# Fitting a minibinder to a phage tail assembly protein

The target, a phage tail assembly protein from Roseobacteraceae or possibly one domain of it, presents a largely helical site where hydrophobic side chains lie among charged ones. An 89-residue helical minibinder has to cover the former without burying the latter unpaired.

Target sequence: MNIERTKTFELKFPITHKGEEIKSLTLRRAKMSDVKKITSAKEEDMFDAILQAIADLAGKPLELMDEIDPEDYKPMLDWGQEMLGKFSAN

Starting binder: SEEEEEIKEIMKELAVLQVKLFKLQVFPNEDPEENMKELKKLRKQMKKVRKKIEKLEGKGGNSPALEILMEILEMLEKIAEKLMEEIAQ

All structures and binding effects here are computed, not measured. Each variant is compared with its parent, the best design so far. Mutations are always in the binder.

## Variant 1

What do phenylalanine in place of Gln25 and histidine in place of Phe27 do? Predicted affinity is much lower. In the parent, these positions rest against the target's Ser88 and Thr39, respectively. The variant cannot be placed reliably, so the cause is unresolved.

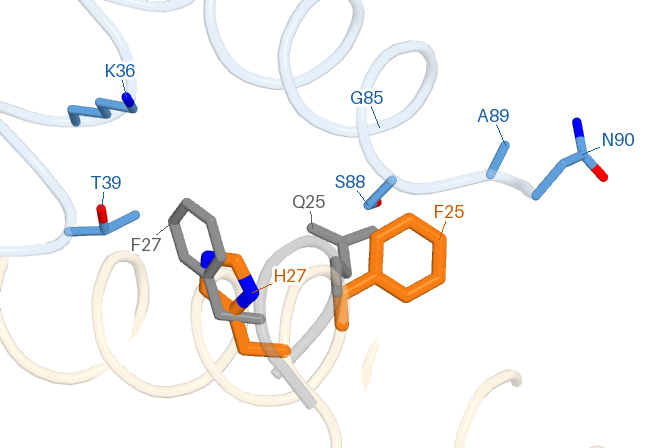
Phenylalanine at 25 and histidine at 27 near target Thr39 and Ser88, with old side chains gray, new ones orange and target residues blue. These views use one predicted model apiece and draw its polar contacts as dashes; some don't hold up in repeat predictions, and the text doesn't count them.

## Variant 2

How does leucine in place of Phe22 fare? The modelled interaction gets much stronger, and the mutation is kept. Leucine retains the ring's contacts with target Thr39 and Leu84, while binder Val26 now reaches target Met32. A smaller hydrophobic side chain probably lets the first helix settle better.

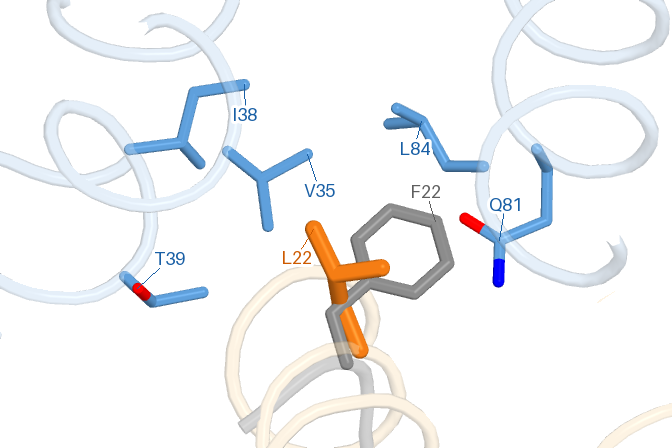
Leucine at 22 with target Val35, Ile38, Thr39 and Leu84.

## Variant 3

What about arginine in place of Leu22, with aspartate in place of Glu71? The predicted effect is strongly negative, and no dependable pose emerges. Arginine brings charge to the spot against target Thr39 and Leu84, a plausible cost, though shortening the side chain that meets target Lys74 may also matter.

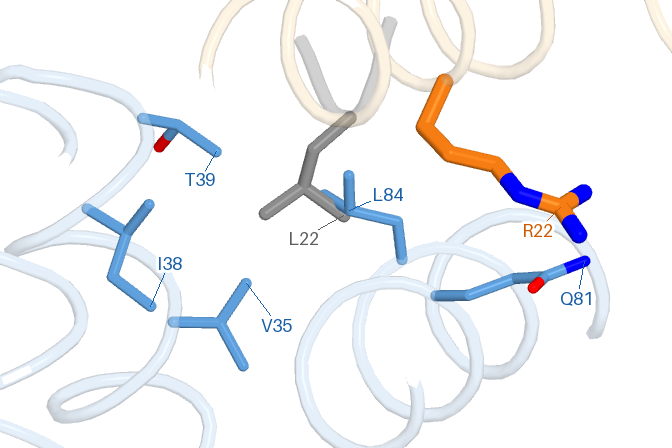
Arginine at 22 with target Val35, Ile38, Thr39 and Leu84.

## Variant 4

What follows from methionine in place of Arg43 and threonine in place of Ile68? The modelled interface improves, and both carry forward. Position 43, on the second helix, has no lasting target contact in either form. Ile68 touched target Pro70, Glu71 and Lys74; threonine keeps only Lys74, while binder Pro64 gains target Glu71. A small polar residue may suit these charged surroundings, but neither mutation is tested alone.

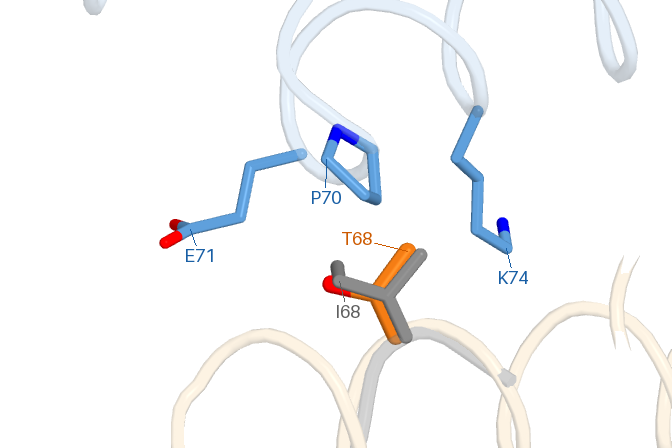
Threonine at 68 with target Pro70, Glu71 and Lys74.

## Variant 5

How does the binder respond to phenylalanine in place of Gln18 and asparagine in place of Leu21? Predicted affinity is higher, and this becomes the parent. Glutamine touched target Ile50, whereas the ring spans Ile50 and Leu77, plausibly covering more hydrophobic surface. Position 21 stays off the target. Binder Gln25 trades backbone hydrogen bonds with target Ser88 and Ala89 for one to the Lys86 backbone, and binder Leu22 loses target Thr39. The credit belongs to the pair.

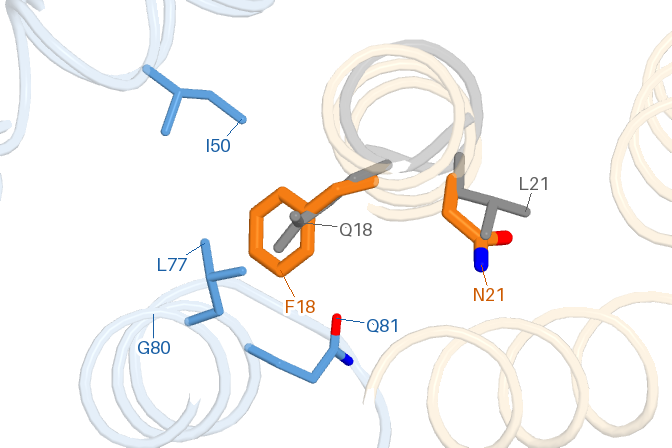
Phenylalanine at 18 and asparagine at 21, with target Ile50, Leu77 and Gln81.

## Variant 6

What happens with methionine in place of Glu71 and serine in place of Ile79? The modelled interface deteriorates sharply. Methionine still lies against target Lys74, but without a complementary charge. Ile79 covered target Gln81 and Phe87, whereas serine only grazes Gln81. Either loss could contribute.

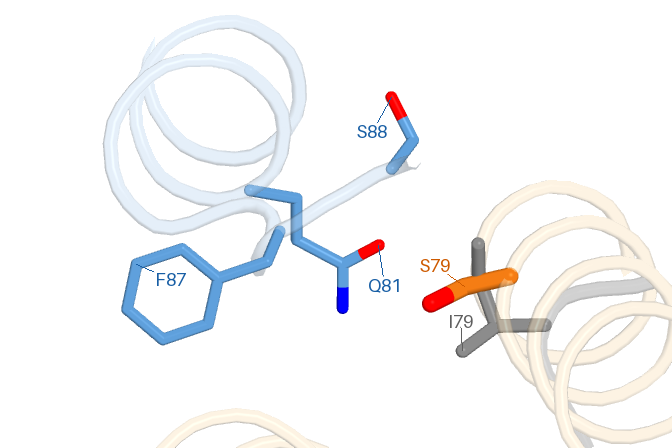
Serine at 79 with target Gln81, Phe87 and Ser88.

## Variant 7

Consider phenylalanine in place of Lys20 and glutamine in place of Ile79: what changes? The variant is far less likely to bind, by the model, and its placement is uncertain. Phenylalanine cannot form lysine's salt bridge with target Glu43, and polar glutamine is presumably a poorer partner for target Phe87.

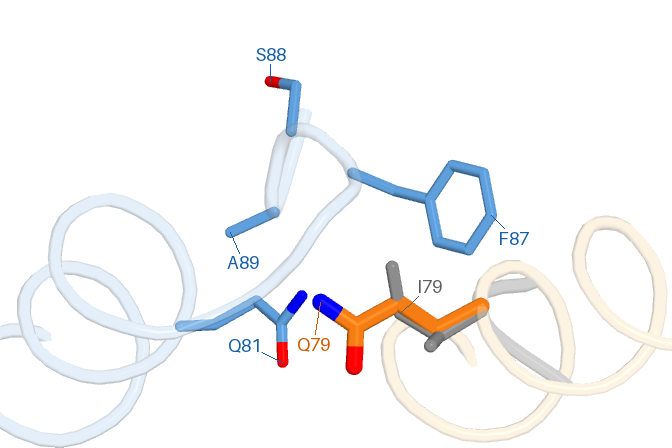
Glutamine at 79, laid onto the parent's pose, with target Gln81 and Phe87.

## Variant 8

What comes of serine in place of Val16 and lysine in place of Leu22? The modelled interaction gets much weaker, with no trustworthy pose. Valine lay against target Glu43 and Met46, and leucine against Leu84. Both mutations remove hydrophobic surface, and the result is consistent with position 22 disfavoring charge.

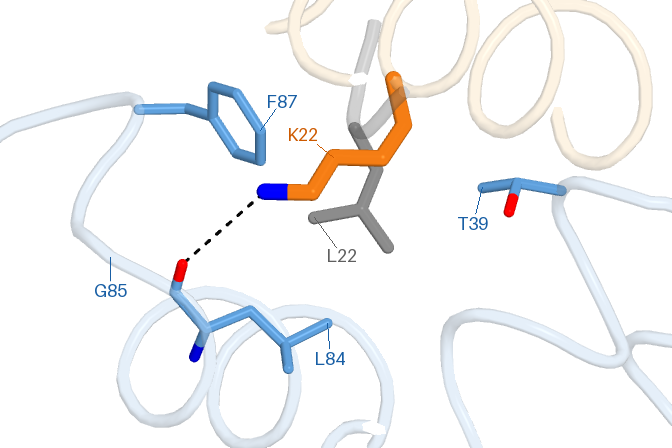
Lysine at 22 with target Thr39, Leu84 and Phe87.

## Variant 9

How do histidine in place of Val19 and phenylalanine in place of Lys23 fare? Predicted affinity is far lower, and the model finds no convincing arrangement. Valine nestled among target Ile38, Met46 and Ile50, while lysine lay on Thr39. Either ring may be too bulky for its position.

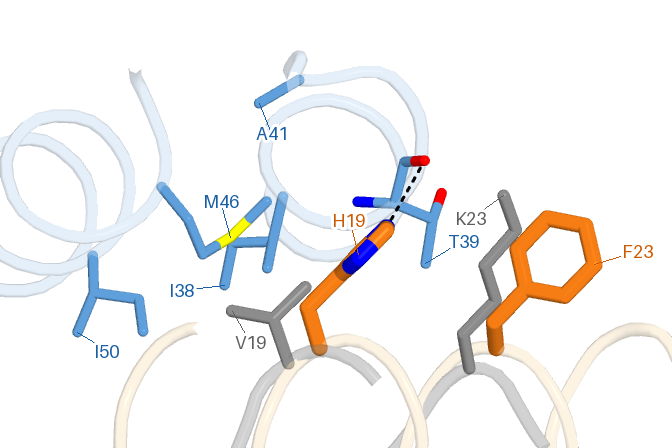
Histidine at 19 and phenylalanine at 23, with target Ile38, Thr39, Met46 and Ile50.

## Variant 10

What is the effect of leucine in place of Pro64 and lysine in place of Glu71? The modelled interface deteriorates greatly. Leucine keeps proline's contact with target Glu71 and adds Phe13. However, the new lysine lies against target Lys74, where like charges may repel, and binder Gln25 loses its hold on target Lys86.

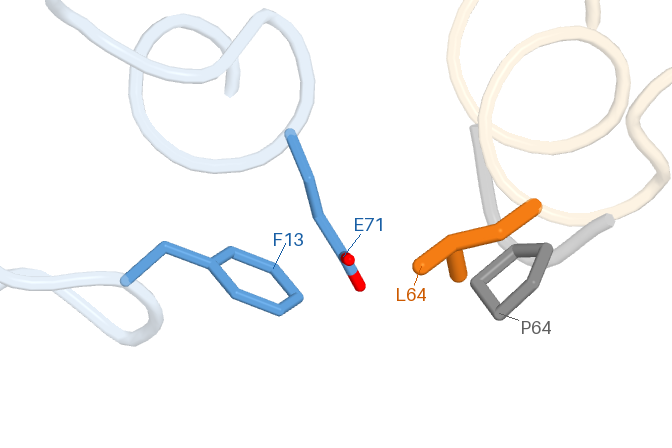
Leucine at 64 with target Phe13 and Glu71.

## Variant 11

What do serine in place of Pro64 and threonine in place of Ala65 do? The predicted effect is positive, and both are kept. Proline only leaned on target Glu71, and alanine scarcely reached it. Now both positions hydrogen-bond to it, Thr65 also through its backbone, and Thr65 rests on target Pro70. Binder Leu22 regains target Thr39. Hydrogen-bond donors at the start of the third helix appear well matched to this carboxylate.

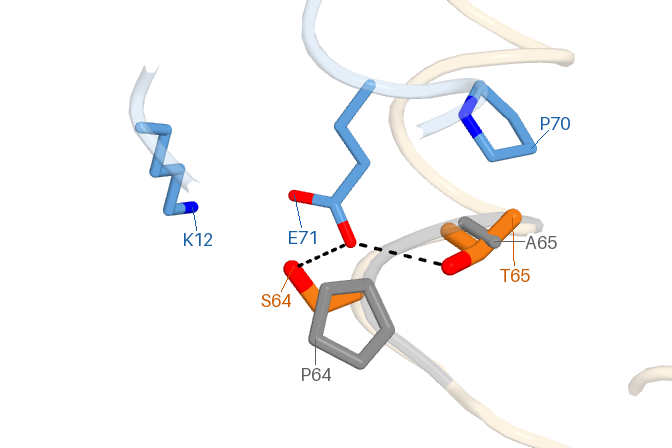
Serine at 64 and threonine at 65, with target Pro70 and Glu71.

## Variant 12

What about glutamate in place of Lys12? The modelled interaction gets weaker. Both side chains lie against target Phe47, but lysine's longer carbon chain and positive charge may suit an aromatic ring better. Elsewhere, binder Met11 loses target Tyr73 and binder Lys20 loses target Met46, so the cause may not be purely local.

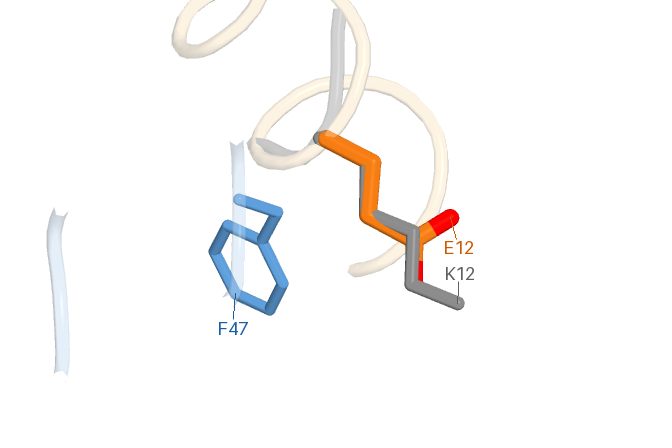
Glutamate at 12 with target Phe47.

## Variant 13

What results from proline in place of Lys23 and phenylalanine in place of Ile72? By the model, binding becomes much less likely. Phenylalanine keeps isoleucine's contacts with target Lys74 and Leu77. Proline hardly reaches target Thr39, which binder Leu22 and Phe27 also lose, and binder Phe18 leaves target Ile50. Proline lacks a backbone hydrogen-bond donor and may distort the first helix.

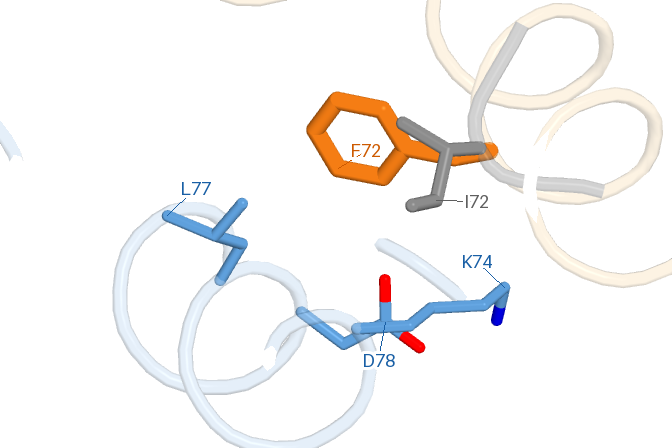
Phenylalanine at 72 with target Lys74, Leu77 and Asp78.

## Variant 14

How do arginine in place of Lys20 and serine in place of Lys23 compare with the parent? Predicted affinity is much lower. Arginine preserves the salt bridge to target Glu43 but loses lysine's packing against Glu43 and Met46. Serine only brushes target Thr39. These lysines seem to contribute through their carbon chains, beyond any role of charge.

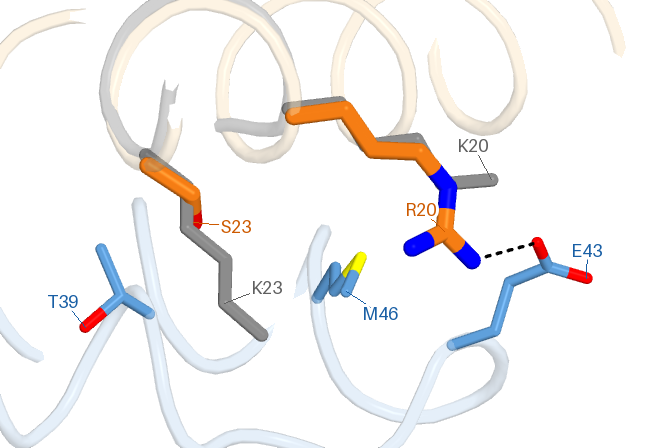
Arginine at 20 and serine at 23, with target Thr39, Glu43 and Met46.

## Variant 15

What happens with isoleucine in place of Val19 and phenylalanine in place of Lys23? The predicted effect is strongly negative, without a reliable pose. One extra carbon might crowd target Ile38, Met46 and Ile50. Yet variant 9 also replaced the lysine on target Thr39 with phenylalanine, so that mutation could explain both outcomes.

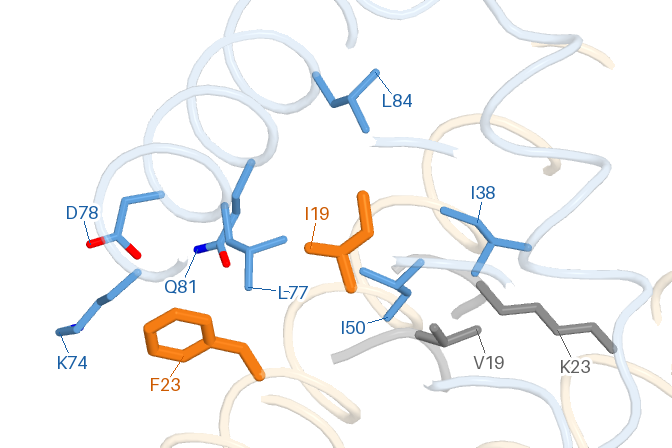
Isoleucine at 19 and phenylalanine at 23, with target Ile38, Ile50, Leu77 and Leu84.

## Variant 16

What does glutamine in place of Lys8 do? The modelled interaction gets weaker. Lysine lay against target Phe47, while glutamine makes no lasting contact, and binder Met11 loses target Tyr73. As at position 12, a long, positive side chain seems to suit this ring.

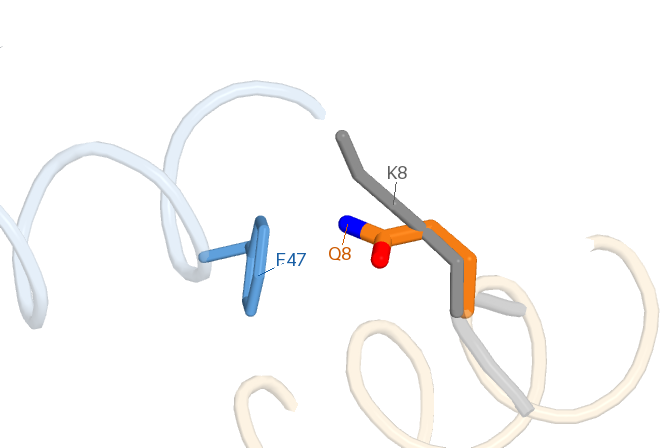
Glutamine at 8 with target Phe47.

## What this target wants

Variant 11 is the best design overall, with a confidently modelled interface and much higher predicted affinity than the start. It carries the binder mutations Phe18, Asn21, Leu22, Met43, Ser64, Thr65 and Thr68.

Final binder: SEEEEEIKEIMKELAVLFVKNLKLQVFPNEDPEENMKELKKLMKQMKKVRKKIEKLEGKGGNSSTLETLMEILEMLEKIAEKLMEEIAQ

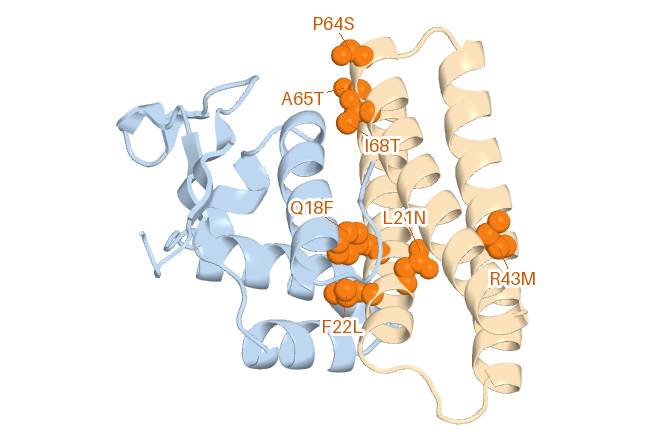
The final complex, with the target pale blue, the binder pale orange and side chains that differ from the start as orange spheres.

On the binder's first helix, the predictions favor a hydrophobic stripe: Val16, Phe18, Val19 and Leu22 against the target's Ile38, Met46, Ile50, Leu77 and Leu84. Lysines border it, with positions 8 and 12 on target Phe47, 20 paired with target Glu43, and 23 on target Thr39.

On the third helix, they favor small hydroxyl-bearing residues at 64, 65 and 68 around target Glu71, glutamate at 71 beside target Lys74, and hydrophobic Ile79 against target Phe87.

They disfavor an aromatic ring or positive charge at 22, polar residues at 16 or 79, larger residues at 19, and replacing those four lysines or binder Glu71. The single mutations at 8, 12 and 22 give the clearest evidence; the other preferences are inferred from pairs.